The target is acyl-ACP--UDP-N-acetylglucosamine O-acyltransferase from Lachnospiraceae, possibly a single domain of it. The binder is an antibody Fv.

Target sequence: MKKYELIREISNMCRGEMESNITEIETDNLDVYMKEHISKAASCEKTVLDNGCVTYDVITNGLKEKYTFSEI

Starting binder: VH: EVQLVQSGAEVKKPGASVKVSCKASGYTFTRYLSHWVRQAPGQGLEWIGGILERHDRAFYRRKFQGRVTMTADTSTSTVYMELSSLRSEDTAVYYCAREDIFDPDDLYWGQGTLVTVSS VL: DVQVTQSPSSLSASVGDRVTITCRSSESNPFGVGNRNLSWYLHKPGKAPQLLIYEVSNRASGVPDRFSGSGSGTDFTLTISSLQPEDFATYYCQQGDLGNRTFGQGTKVEIK

Modelled complex:
């Protein structure tokens, strides 16, 4: 199990509303974690940043989410 | 003890840019949100934006989007705020703050930096 | 951006008075994601802001127990149960989360 700090950002694409939080999570596999925590109908795009952070851009029914993981 | 020390006062002309620094000393924390608040003369406090260095993620208030850039230098424990296309209404004292992302009571402030924009 | 309005803009009070300041926001947490919703700050000229209350009702370290916060939804209150000489300052509520924060316009508390 690896530990991560996770930033989750959510906005309504139609209204432009935005919220964010940060949490600690543990997982052996980020792709599995994401599959368990987003809608099966969501589109999801993974990006690995230069600093080693991993982001997932998720769109479901007019909601836009961004998950950013930093390993601790 | 953690201390935040900001760069000195600046005098700028309209249209210029200013870059204010905020250096942590005494102890370095990688899970801080670093953010900036200003107060213009006779006005209230105004949140400008913040940066999470660990995630390389910056957030800006809509009013400042396109004119502000926040960056961090982990090697020196320093955060920067750059504000471009300066106007006279940008004259204010600029404060940096660092708060623990899981304990908002763990919060430190810089001493403030006066930026004066005058022709 | 969340709209945040404080009431009153200013007030005059005497030492020992009970003071109540209110803060109203346009919305509190529409997605249920944000983990910080409302804080109260004290600000005196020439000094950095001082956190008084975080997460609606939690008193910050070193803040006297005469300060209390309450509220829910869109309506929040800071109460000073017995005003002291050092409490004459401008008070701000701030609503927001990790990356989107809004200060109220401030409430100046003046000596009568």
């Amino acid at each position: 199990m690896k530990k991560y700090e996770l930033i989750r950002e959510i906005s309504n694409m139609c209204r432009g509303e935005m919220e964010s939080n940060i949490t600690e999570i543990e997982t052996d596999n980020l792709d599995v974690y994401m599959k368990e925590h987003i809608s099966k109908a969501a589109s999801c795009e993974k990006t690995v940043l230069d600093n080693g952070c991993v982001t997932y851009d998720v769109i479901t029914n007019g909601l836009k989410e961004k998950y950013t993981f930093s390993e601790i | 003890e953690v201390q935040l020390v900001q760069s000195g006062a600046e005098v700028k002309k309209p249209g210029a840019s200013v870059k204010v620094s905020c250096k942590a000393s005494g102890y370095t924390f990688t899970r801080y949100l670093s953010h900036w608040v200003r107060q213009a003369p006779g006005q209230g406090l105004e949140w400008i934006g913040g940066i999470l260095e660990r995630h390389d993620r910056a957030f800006y208030r809509r009013k400042f989007q396109g004119r502000v850039t926040m960056t961090a230098d982990t090697s020196t424990s320093t955060v920067y705020m750059e504000l471009s296309s300066l106007r006279s209404e940008d004259t204010a004292v600029y404060y940096c703050a660092r708060e623990d992302i899981f304990d908002p009571d763990d919060l430190y402030w810089g001493q403030g930096t006066l930026v004066t924009v005058s022709s | 951006d969340v709209q945040v309005t404080q009431s009153p803009s200013s007030l005059s009070a005497s030492v020992g008075d009970r003071v109540t300041i209110t803060c109203r926001s346009s919305e509190s947490n529409p997605f249920g994601v944000g983990n910080r919703n409302l804080s109260w700050y004290l600000h005196k000229p020439g000094k950095a802001p001082q956190l008084l209350i975080y997460e609606v009702s939690n008193r910050a370290s070193g803040v006297p127990d005469r300060f209390s916060g309450s509220g829910s939804g869109t309506d929040f209150t800071l109460t000073i149960s017995s005003l002291q000489p050092e409490d004459f300052a401008t008070y701000y509520c701030q609503q927001g989360d990790l990356g989107n924060r809004t200060f109220g316009q401030g409430t100046k508390v003046e000596i009568k």

The site lies mostly on strands, mixing acidic side chains (E5, E9, E19, E24) with hydrophobic ones (I7, I10, I22). Binder residues are marked HC (heavy chain) or LC (light chain), unmarked residues are the target's, and numbering is sequential along each chain. All structures and outcomes here come from computation, not from experiment.

## Design 1

Is the HC F102→R + LC V33→F variant predicted to bind better than the starting design?

Result: No, it is predicted to be comparable, so the start remains the current lead. In CDR-H3, arginine gives up phenylalanine's contacts with I22 and T23. In CDR-L1, the new ring keeps valine's contacts with R8, I10 and S20 and also covers E19 and N21. A loss and a gain may be cancelling.

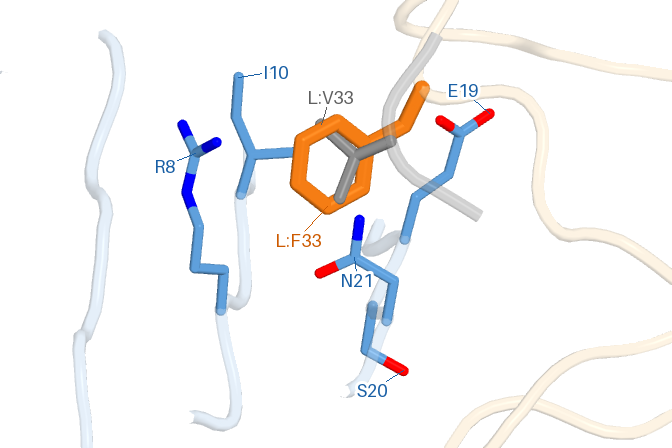
LC V33→F beside R8, I10 and E19–N21, with the old side chain gray, the new one orange and target residues blue. Only one of the repeated predictions is pictured each time, with dashes for its possible hydrogen bonds; only those that persist from model to model count as bonds in the text.

## Design 2

Assume LC V33→F + LC R36→N is introduced. Is binding predicted to drop?

Result: No, it is predicted to rise, and both swaps carry forward. The phenylalanine again spreads across R8, I10 and E19–N21, while neither residue at LC 36 steadily touches the target. Broader packing plausibly helps, but neither swap is tested alone.

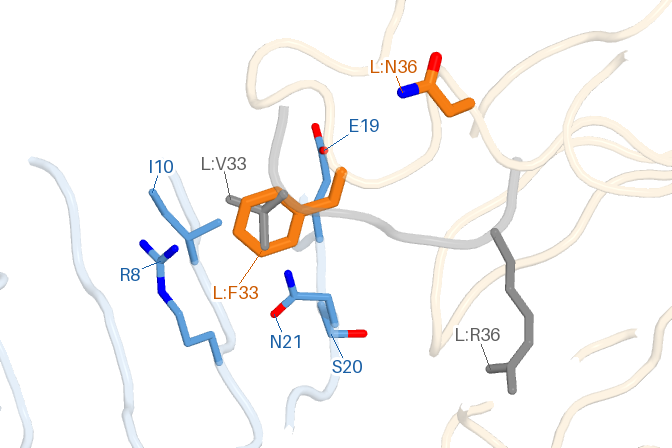
LC V33→F + LC R36→N, with target R8, I10 and E19–N21.

## Design 3

Where does HC F29→S + HC R57→F stand relative to the current lead?

Result: Far behind in predicted binding. The variant cannot be placed reliably on the target. In the lead, HC F29 makes no stable contact, whereas HC R57 in CDR-H2 forms a salt bridge with E9. Losing that charge pair is a likely cause, though the serine could also unsettle CDR-H1.

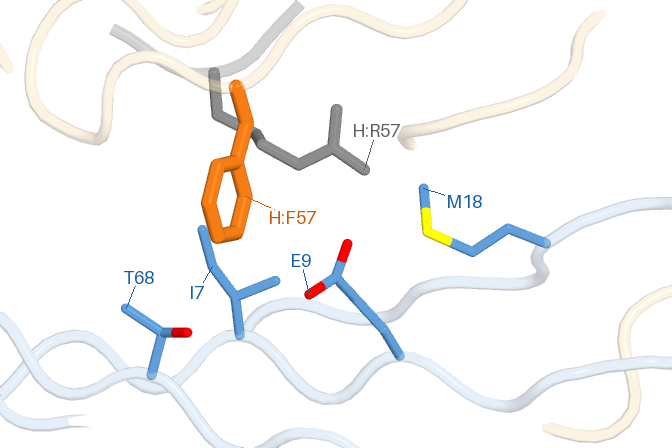
HC R57→F, with target I7, E9, M18 and T68.

## Design 4

Does LC L98→G give better affinity than the current lead has?

Result: No, predicted affinity is far poorer. This CDR-L3 leucine rests against S20, N21 and I22, and its backbone hydrogen-bonds to that of S20. With glycine, no dependable binding arrangement emerges, probably because packing is lost and the loop loosens.

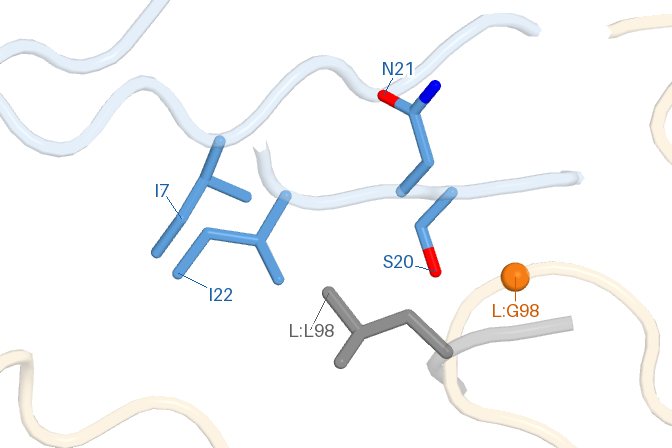
LC L98→G laid onto the earlier design's pose, with target I7 and S20–I22.

## Design 5

How does binding shift, if at all, with HC R57→F alone?

Result: Predicted binding shifts sharply downward. The binder again has no convincing placement, so this swap does not need HC F29→S to do damage. An uncharged ring cannot replace the salt bridge to E9, which appears to be an anchor.

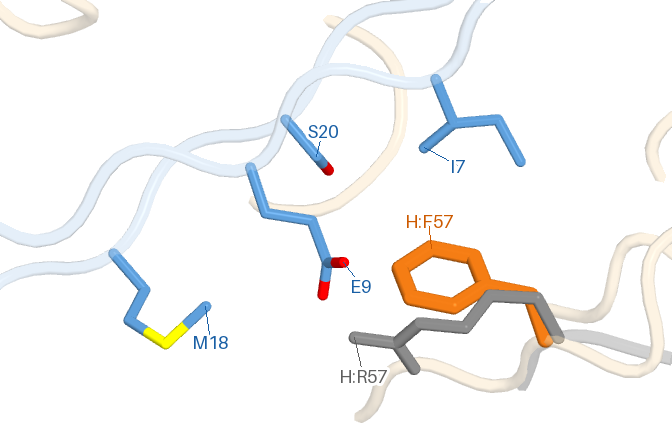
HC R57→F, with target I7, E9, M18 and S20.

## Design 6

Is HC L52→V + HC F102→K a help, a hindrance, or neither?

Result: A predicted help, and both swaps join the lead. The smaller valine in CDR-H2 still touches I7. Lysine trades phenylalanine's contacts with I22 and T23 for a salt bridge to E24. That pairing may explain the gain, although the swaps are not separated. Charge alone seems insufficient, since arginine here finds no steady partner in Design 1.

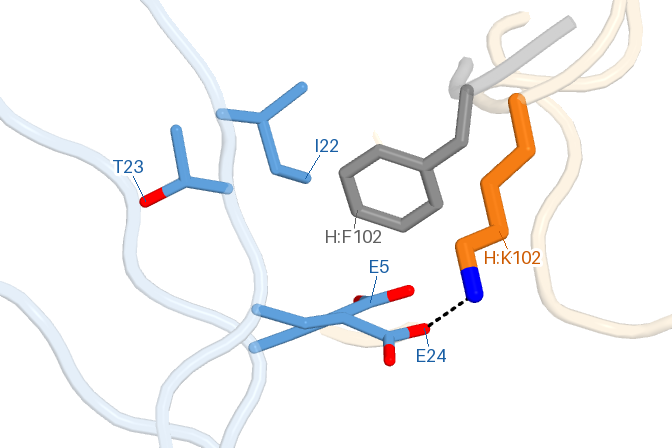
HC F102→K, with target E5 and I22–E24.

## Design 7

Is the HC L33→I + LC G99→N variant predicted to be the better binder?

Result: No, it is predicted to be worse. The CDR-H1 isoleucine only grazes I22, where leucine has no steady contact. Asparagine keeps glycine's backbone bond to S20 and adds contacts with M18 and E19, but nearby LC D97 loses its E19 contact and its bond to the S20 backbone. The added side chain may disturb CDR-L3.

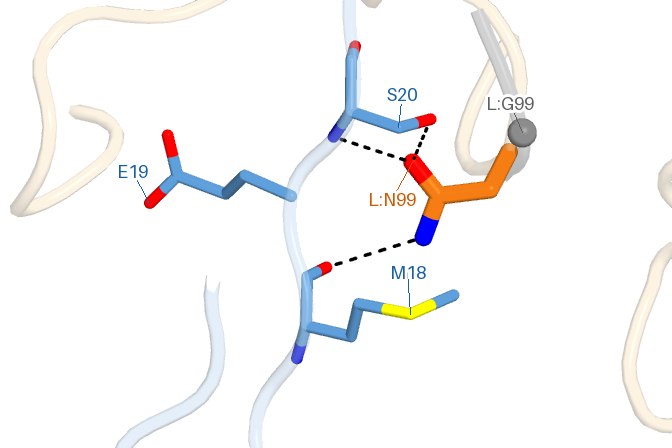
LC G99→N, with target M18, E19 and S20.

## Design 8

Assume LC G32→P is introduced. Is binding predicted to drop?

Result: Yes, it is predicted to drop steeply. Glycine's backbone hydrogen-bonds to E19, whereas proline touches I10 and loses that bond. Proline has no amide hydrogen and restricts backbone shape, and either feature could spoil the fit of CDR-L1.

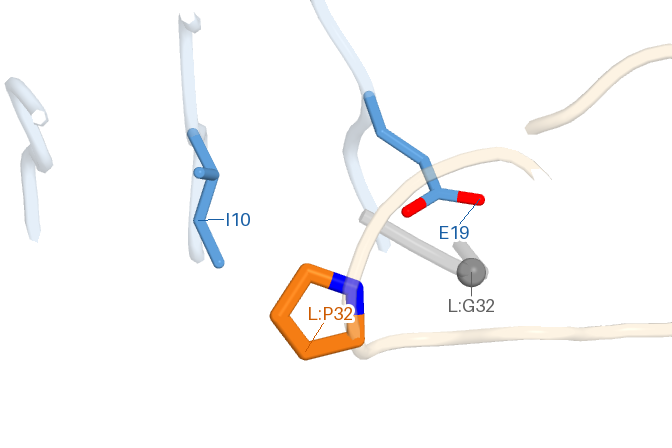
LC G32→P, with the old binder laid onto the new pose beside target I10 and E19.

## Design 9

Where does LC L98→G stand against the current lead, which now includes the Design 6 swaps?

Result: Far behind again in predicted binding. Leucine's packing against I7 and S20–I22 is removed, and the complex becomes uncertain. The heavy-chain changes apparently cannot compensate.

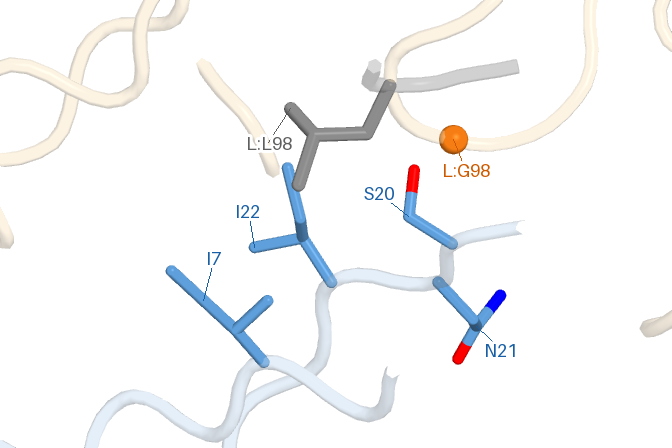
LC L98→G, with target I7 and S20–I22.

## Design 10

Does HC R57→F + LC L98→G give better affinity than the current lead has?

Result: No, computed affinity is much poorer. Both the E9 salt bridge and the leucine's hydrophobic packing are removed, leaving no trustworthy placement. Neither swap rescues the other.

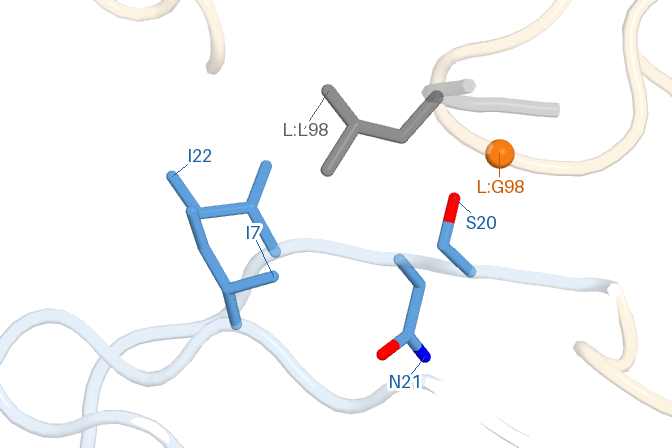
LC L98→G laid onto the earlier design's pose, with target I7 and S20–I22.

## Design 11

How does binding shift, if at all, with LC F33→G?

Result: Modelled binding shifts far downward. Glycine keeps none of the phenylalanine's contacts with R8, I10 and E19–N21, and neighbouring LC G32 loses its bond to E19. A hydrophobic side chain here probably helps seat the loop.

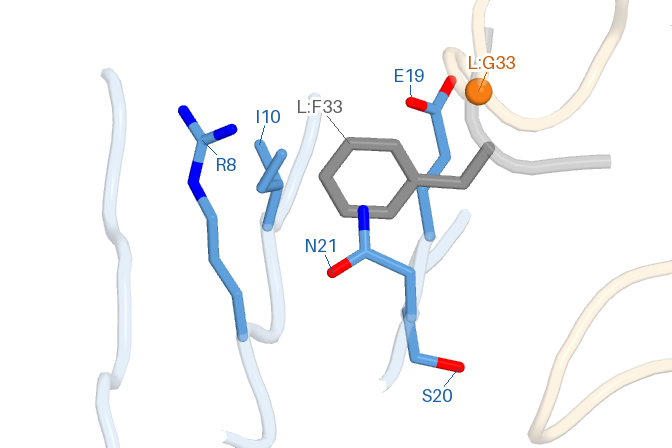
LC F33→G, with target R8, I10 and E19–N21.

## Design 12

What is the verdict on LC N29→R + LC G99→F: help, hindrance, or neither?

Result: A predicted hindrance. Arginine in CDR-L1 touches E19, as asparagine does. The new ring reaches I7, E9 and S20, but HC R57 loses contact with I7, and HC F59 with M18 and S20. The ring may crowd out these neighbours, though either swap could be responsible.

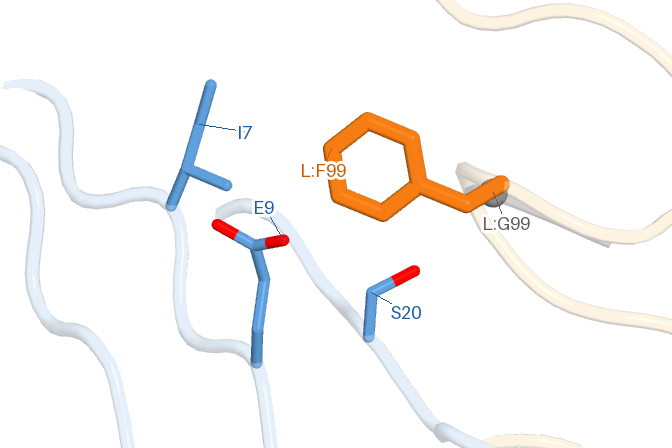
LC G99→F, with target I7, E9 and S20.

## Design 13

Is the HC I101→Y variant predicted to be the better binder?

Result: Yes, it is predicted to be better and becomes the current lead. Isoleucine at this CDR-H3 position touches only I22. Tyrosine keeps that contact, extends to T23 and E24, and hydrogen-bonds to E5. A ring with a polar tip seems well suited to this partly hydrophobic, partly acidic patch.

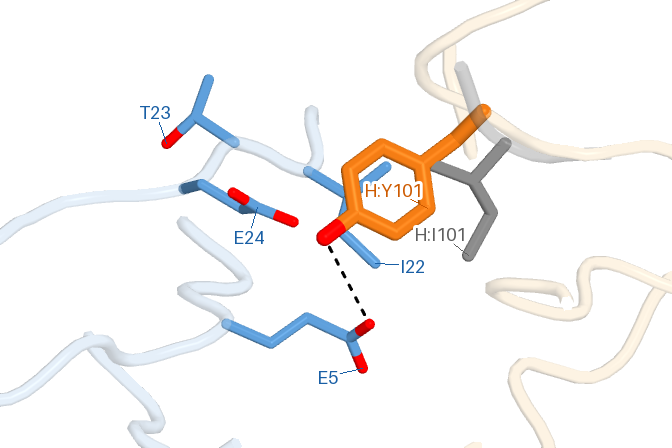
HC I101→Y, with target E5 and I22–E24.

## Design 14

Assume HC Y101→I + LC N29→I is introduced. Is binding predicted to drop?

Result: Yes, a large drop is predicted. HC 101 falls back to touching only I22, LC 29 loses its faint contact with E19, and LC F31 loses its I10 contact and backbone bond to E19. Undoing the tyrosine probably explains part of the drop, and a disturbed CDR-L1 may add to it.

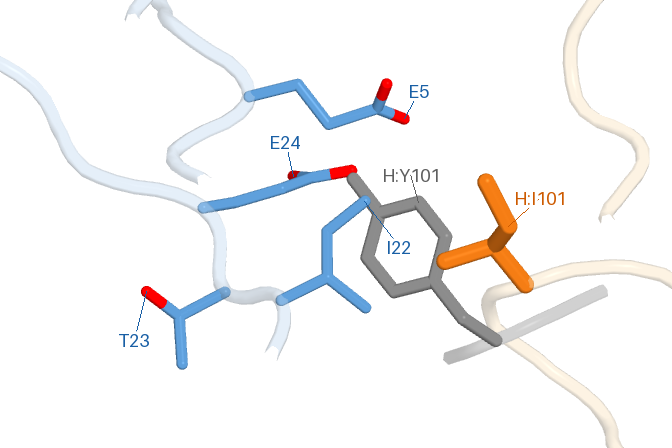
HC Y101→I, with target E5 and I22–E24.

## Design 15

Where does LC G99→N alone stand relative to the current lead?

Result: Far behind in predicted binding. Asparagine adds hydrogen bonds to M18 and S20, while LC L98 loses its backbone bond to S20. The contacts alone hardly explain so large a fall. Since every replacement tried here accompanies a setback, the loop may need glycine's small size or flexibility.

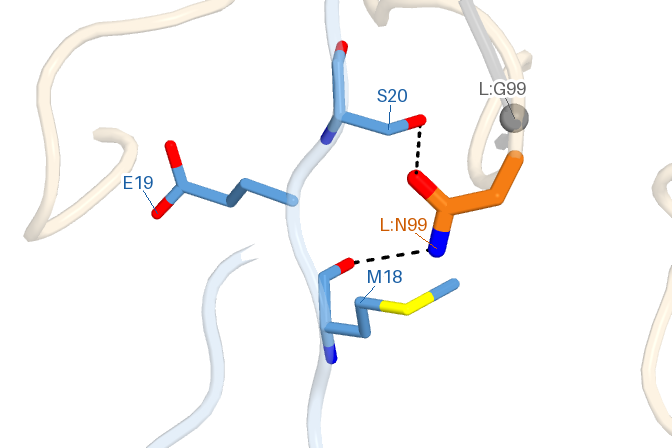
LC G99→N, with target M18, E19 and S20.

## What the target wants

Design 13 is the best overall, carrying HC L52→V + HC I101→Y + HC F102→K + LC V33→F + LC R36→N. It is predicted to bind far better than the start, with moderate confidence in its modelled interface.

Final binder: VH: EVQLVQSGAEVKKPGASVKVSCKASGYTFTRYLSHWVRQAPGQGLEWIGGIVERHDRAFYRRKFQGRVTMTADTSTSTVYMELSSLRSEDTAVYYCAREDYKDPDDLYWGQGTLVTVSS VL: DVQVTQSPSSLSASVGDRVTITCRSSESNPFGFGNNNLSWYLHKPGKAPQLLIYEVSNRASGVPDRFSGSGSGTDFTLTISSLQPEDFATYYCQQGDLGNRTFGQGTKVEIK

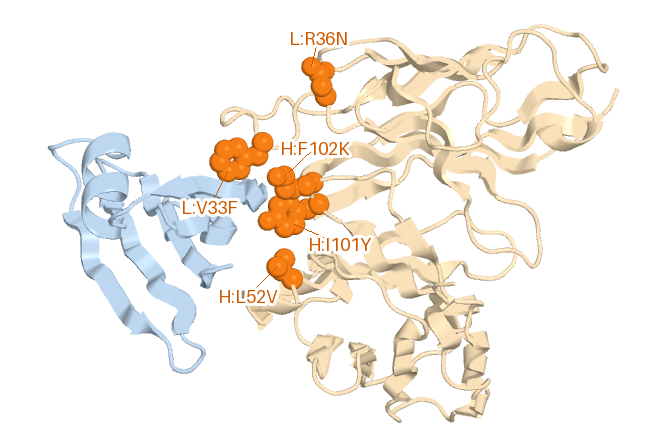
The whole final complex, with the target pale blue, the binder pale orange and side chains that differ from the start as orange spheres.

On the heavy chain, the predictions favor partners for the target's glutamates: arginine at HC 57 for E9, tyrosine at HC 101 for E5 and nearby I22, and probably lysine at HC 102 for E24. On the light chain, they favor hydrophobic bulk, with phenylalanine at LC 33 over R8 and I10 and leucine at LC 98 against I7 and S20–I22. They also favor glycines at LC 32 and LC 99, whose backbones bond to E19 and S20 respectively.

They disfavor replacing HC R57 with an uncharged ring, stripping the side chain from LC 33 or LC 98, putting proline at LC 32, and enlarging LC 99, even when that adds contacts.